Designing an antibody Fv against a bacterial HTH hxlR-type protein

The surface this antibody covers is mostly helical, with lysines set among tyrosines and aliphatic side chains, and a short loop alongside. It belongs to the target, a bacterial HTH hxlR-type domain-containing protein. Every structure and every change in binding described here is computed, not measured.

Target sequence: MIYNKKALFLYHVSFSIVGVKEGSILSKVDSINQECPMEIALNLLSGKWRLKILYYLLKGESIHFNQLQRLLGDITTKVLTAQLRILEEAGIVSRVVYDESPIRVKYSMTDTGKTLIPLMTELCNWGKTYKKSRL

Starting design: VH: QVQLVQSGAEVKKPGASVKVSCKAFGYTFTDDDIHWVRQAPGQGLEWVGWIDPFDGFTNYAQKFQGRVTMTRDTSISTAYMELSRLRSDDTAVYYCARSENFDWALDIWGQGTMVTVSS VL: DIQMTQSPSSVSASVGDRVTIACRASESIFKYLNWYQQRPGKAPQLLIYAASKLQSGVPSRFSGSGSGTDFTLTINSLQPEDFATYYCQQGYSGKPTFGGGTKLEIK

Numbering runs sequentially along each chain, not by an antibody scheme. Binder residues are marked VH or VL, and unmarked residues belong to the target.

At the start, target K59 forms salt bridges with VH D33 and VH D52 and lies against VH W50, VH F102 and VH W104. VH D31 and VH D32 pair with K131 and K128 respectively, while VL Y32 and VL Y92 rest on I117 and K114. Each trial makes one or more swaps in the reference, the best design so far.

Q: Rank VH F57I against the reference: which is predicted to bind more strongly?

A: The reference is predicted to bind more strongly. VH F57, in CDR-H2, lies across Y56, G60 and L71. The isoleucine variant cannot be placed reliably, so its contacts are unknown, but a smaller, branched side chain may cover this patch less well than a flat ring.

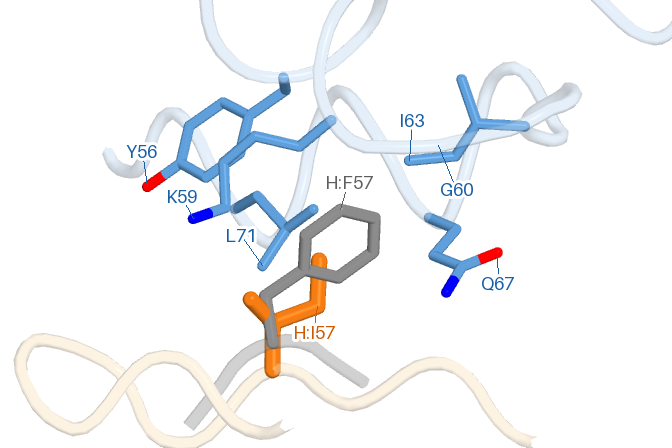
VH F57I near target Y56, G60 and L71, with the old side chain gray, the new one orange and target residues blue. Here and below, any dashes link polar atoms that lie close in one sampled model; the text counts only contacts that most of the models share.

Q: Does predicted binding survive VH D52F intact?

A: Yes, and it is predicted to improve, so this variant becomes the reference. The CDR-H2 aspartate offers a hydrogen bond to Y55 and a salt bridge to K59. Phenylalanine gives up both and packs against the same two residues. Covering the tyrosine ring and the lysine's hydrocarbon stem is plausibly worth more than a second acid, since VH D33 already meets that charge.

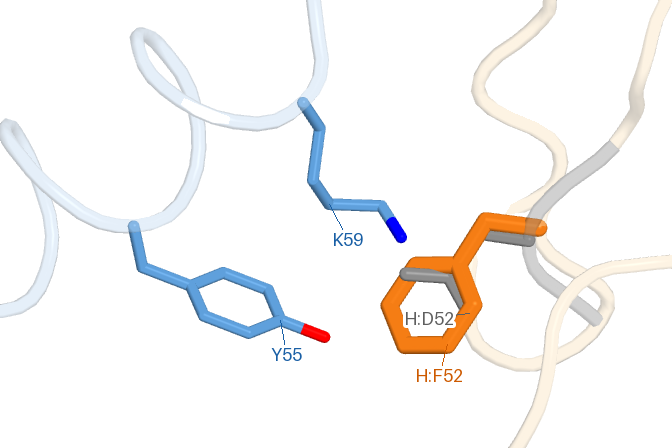
VH D52F beside target Y55 and K59.

Q: What would you expect VH F52Y + VH A105W + VL Y92L to do to binding, if anything?

A: Probably weaken it greatly. In the reference, VH F52 touches Y55 and K59, VH A105 in CDR-H3 has no steady target contact, and VL Y92 in CDR-L3 hydrogen-bonds to D111 and K114. The variant has no dependable bound structure, and the blame cannot be divided among the added hydroxyl, the added bulk and the lost tyrosine.

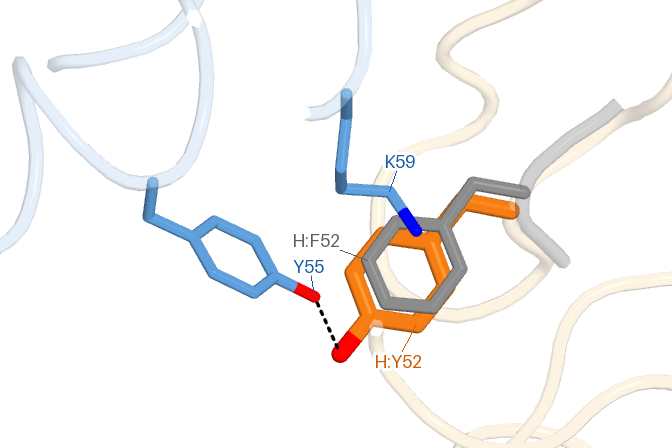
VH F52Y beside target Y55 and K59.

Q: Is predicted binding preserved in the VL Y32I variant?

A: No, the prediction falls sharply. VL Y32, in CDR-L1, sits against I117, whereas the variant's position on the target is uncertain. Isoleucine is hydrophobic too, which suggests that the tyrosine's reach or shape matters here.

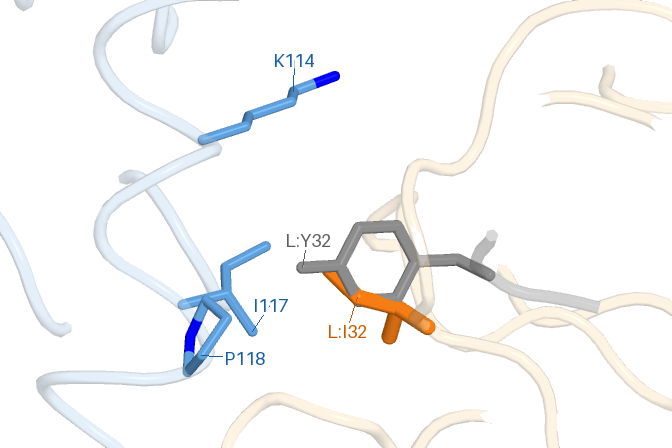
VL Y32I near target K114, I117 and P118.

Q: Between VH D33K and the reference, which should bind more strongly?

A: The reference, by a wide predicted margin. The swap replaces the CDR-H1 acid paired with K59 by a positive charge, and no trustworthy complex emerges. A lost salt bridge and repulsion between lysines are the likely causes.

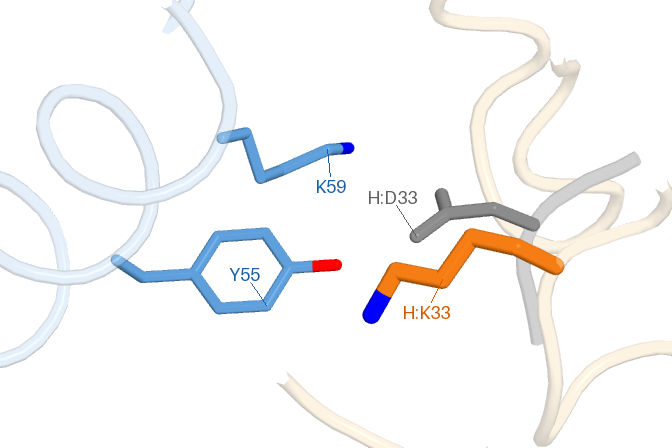
VH D33K beside target Y55 and K59.

Q: Does binding come through VH F57L + VH W104D + VL Y92Q intact?

A: No, it is predicted to weaken severely. Three aromatic side chains go at once: VH F57 from Y56, G60, I63 and L71, VH W104 in CDR-H3 from K59, and VL Y92 from D111 and K114. Lost packing may be responsible, but the new contacts cannot be read reliably and no single swap can be blamed.

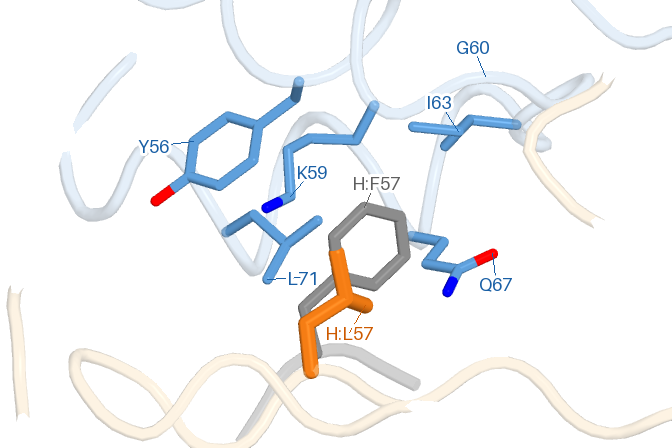
VH F57L near target Y56, G60, I63 and L71.

Q: What effect, if any, do you expect from VH D55F + VL Y32L + VL Y92L?

A: Probably much weaker binding. The swaps remove side chains that hydrogen-bond to Y56 (VH D55, in CDR-H2) and D111 (VL Y92), along with the VL Y32 ring on I117. The variant finds no convincing placement. This agrees with the VL Y32I result, although the swaps cannot be separated here.

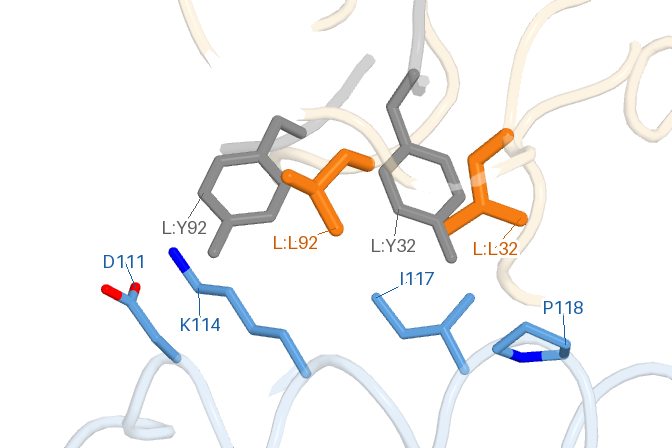
VL Y92L and VL Y32L near target D111, K114 and I117.

Q: Is binding to the target preserved with VH W104R?

A: It is predicted to be preserved and improved, and the swap is kept. Tryptophan rests against K59, whereas arginine hydrogen-bonds to the backbone of L58 and K59. Carbonyls near a helix end often have room for donors, which may explain why a positive side chain suits a spot beside a lysine. Elsewhere, VH F57 gains contact with K59, and VL Y92 loses its backbone hydrogen bond with K114.

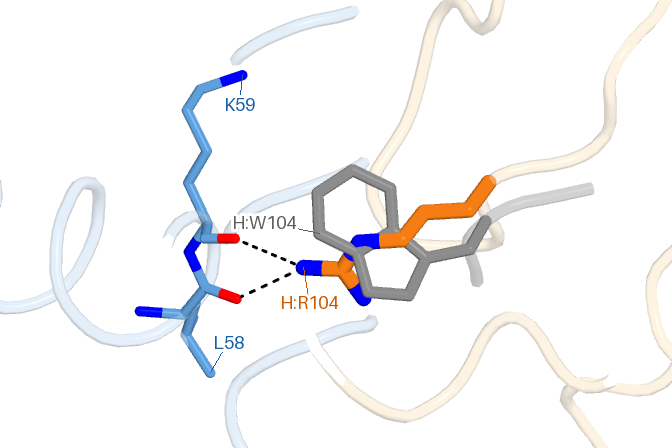
VH W104R beside target L58 and K59.

Q: Rank VH F102L against the reference: which looks the stronger binder?

A: The variant is predicted to be stronger and becomes the reference. The CDR-H3 phenylalanine touches Y55, L58, K59, I117 and M120. Leucine keeps only L58 and K59, while VH D55 gains packing on Y56. The shorter contact list does not explain the gain, though leucine may fit with less strain.

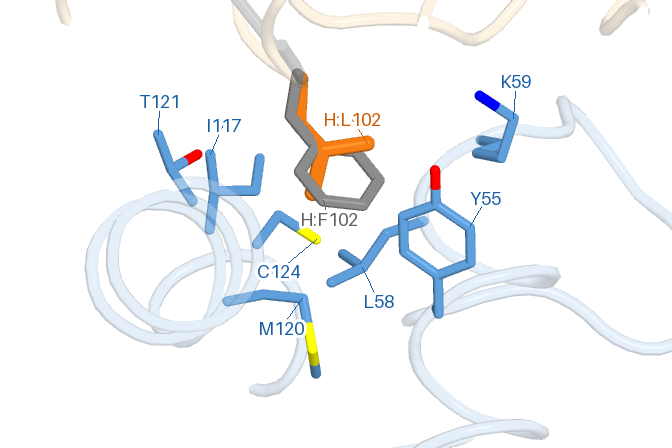
VH F102L among target Y55, L58, K59, I117 and M120.

Q: Does binding survive VL F30M + VL Y92L + VL K95Y intact?

A: Yes, computed binding improves, and all three swaps carry forward. In CDR-L1, VL F30 lies against D111, whereas methionine only grazes K114. In CDR-L3, VL L92 keeps the packing on K114 without the hydrogen bond to D111, and VL Y95 keeps the packing on E61 without the backbone hydrogen bond. VH N59 gains a hydrogen bond to the G60 backbone. No swap earns the credit alone, but VL Y92L, also present in two earlier losing trials, is evidently tolerated in this company.

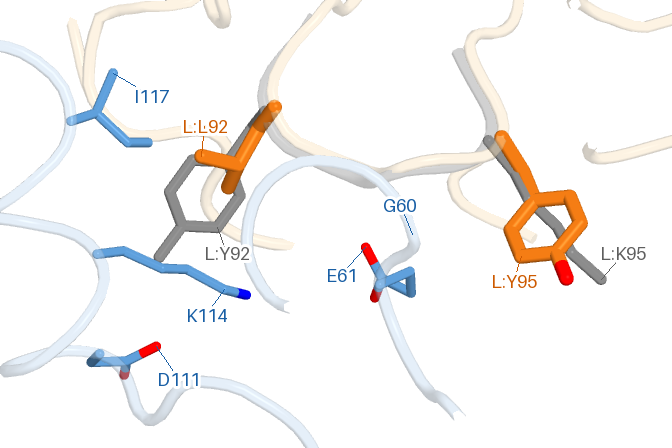
VL Y92L and VL K95Y near target E61, D111 and K114.

Q: What would you expect VH L102K to do to the strength of binding?

A: Probably reduce it a great deal. In the current reference the leucine nestles against L58, K59 and M120, while the lysine variant cannot be positioned with confidence. With phenylalanine and leucine both accommodated, the likely problem is burying a charge in a greasy site next to K59.

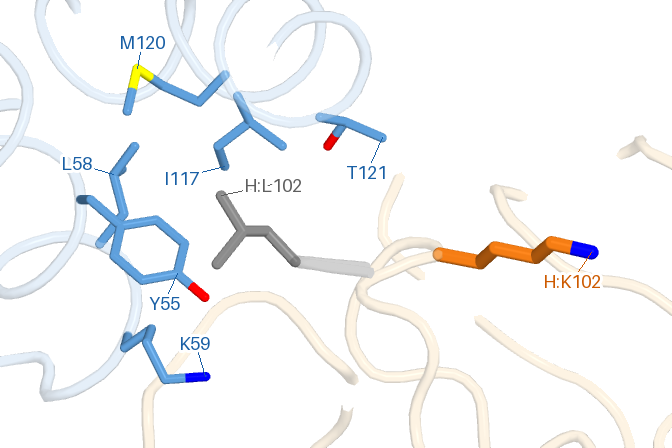
VH L102K laid onto the earlier design's pose, near target L58, K59 and M120.

Q: Is binding preserved in the VH F57S variant?

A: No, predicted binding is reduced. The ring spans Y56, K59, G60, I63 and L71, but serine only brushes L71, and the hydrogen bond from VH N59 to G60 disappears. As with isoleucine, the patch seems to prefer a broad aromatic face.

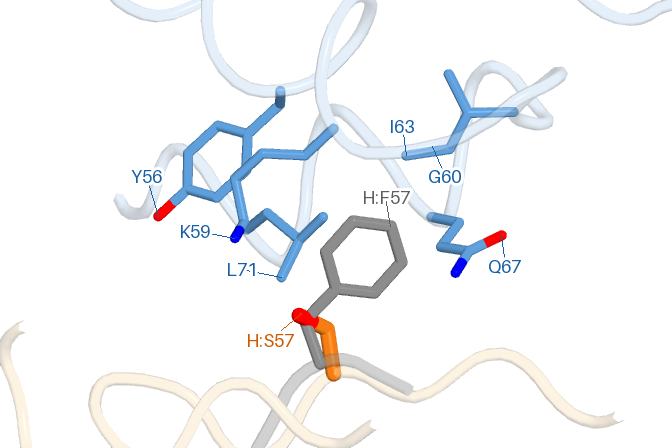
VH F57S near target Y56, K59, G60, I63 and L71.

Q: Which should bind more strongly, VH D31N or the reference?

A: Neither; they are predicted to be about equal, and the reference stays. Asparagine in this CDR-H1 position keeps the packing on K128 but loses the salt bridge to K131, while VL S93 gains a hydrogen bond to E61. The bridge may be worth little, or the new bond may offset its loss.

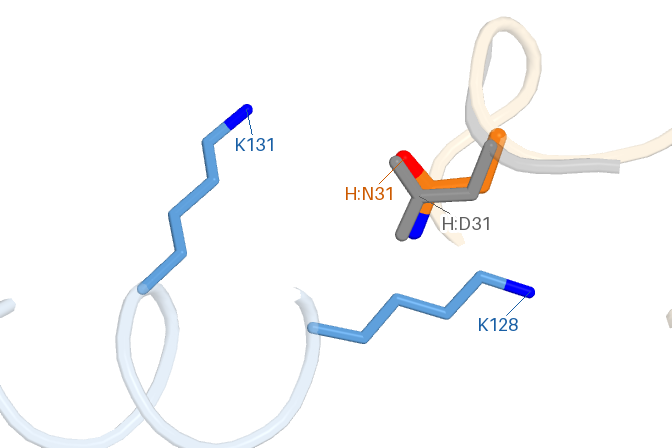
VH D31N beside target K128 and K131.

Q: Does binding remain intact after VH D55L?

A: No, it is expected to weaken greatly. Leucine packs against Y56 and L71 but cannot make the aspartate's hydrogen bond to Y56. VH F57 also loses contact with Y56, and VH N59 loses its bond to G60. The aspartate may help hold CDR-H2 in position, a role that extra hydrophobic contact does not seem to replace.

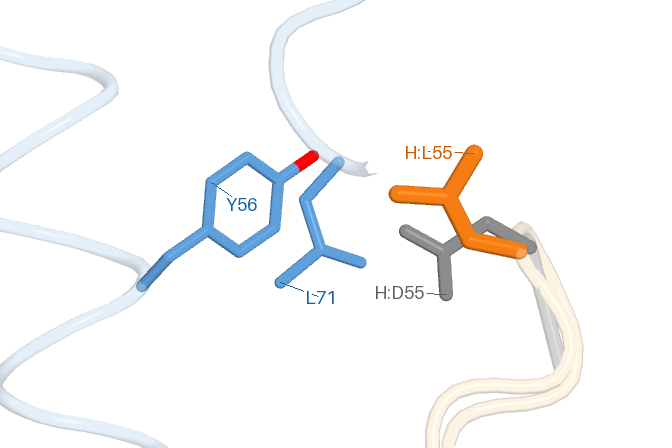
VH D55L beside target Y56 and L71.

Q: What, if anything, would you expect VH E100A to do to binding?

A: Probably nothing much, and the reference is unchanged. Glutamate and alanine at this CDR-H3 position both make a backbone hydrogen bond with K128, so the acidic side chain appears dispensable.

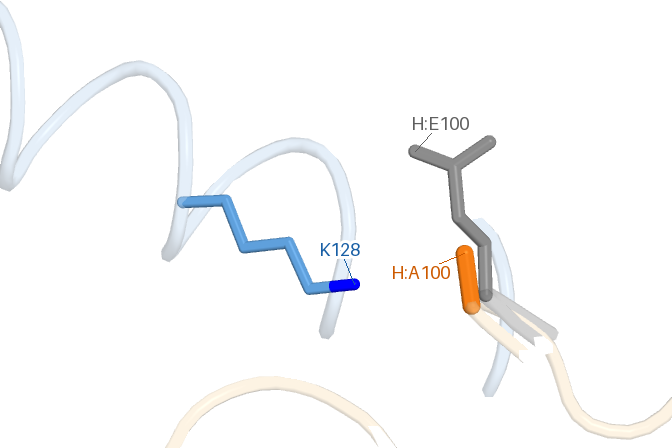
VH E100A beside target K128.

The best design overall carries VH D52F + VH F102L + VH W104R + VL F30M + VL Y92L + VL K95Y. It is predicted to bind far better than the starting design, with a confidently modelled interface.

Final design: VH: QVQLVQSGAEVKKPGASVKVSCKAFGYTFTDDDIHWVRQAPGQGLEWVGWIFPFDGFTNYAQKFQGRVTMTRDTSISTAYMELSRLRSDDTAVYYCARSENLDRALDIWGQGTMVTVSS VL: DIQMTQSPSSVSASVGDRVTIACRASESIMKYLNWYQQRPGKAPQLLIYAASKLQSGVPSRFSGSGSGTDFTLTINSLQPEDFATYYCQQGLSGYPTFGGGTKLEIK

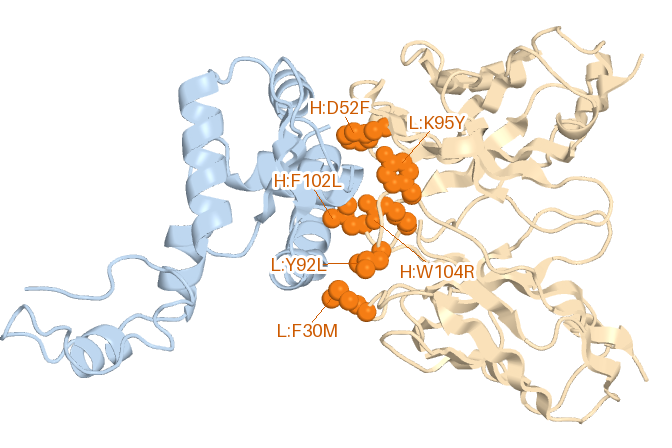
The whole final complex, with the target pale blue, the binder pale orange and side chains that differ from the start as orange spheres.

The predictions favor a binder built around target K59, with an acid at VH 33 to meet its charge, phenylalanine at VH 52 against it and Y55, and arginine at VH 104 to bond with the backbone of L58 and K59. VH 102 does best with a hydrophobic side chain, leucine ahead of phenylalanine. Around Y56, they favor the hydrogen-bonding aspartate at VH 55 and an aromatic ring at VH 57. On VL, they favor tyrosine at 32 against I117, with methionine 30, leucine 92 and tyrosine 95 supported only as a set.

The acids at VH 31 and VH 100 each look optional. The changes to avoid are lysine at VH 33 or VH 102, a hydrophobic replacement at VH 55, and smaller, non-aromatic side chains at VH 57 or VL 32.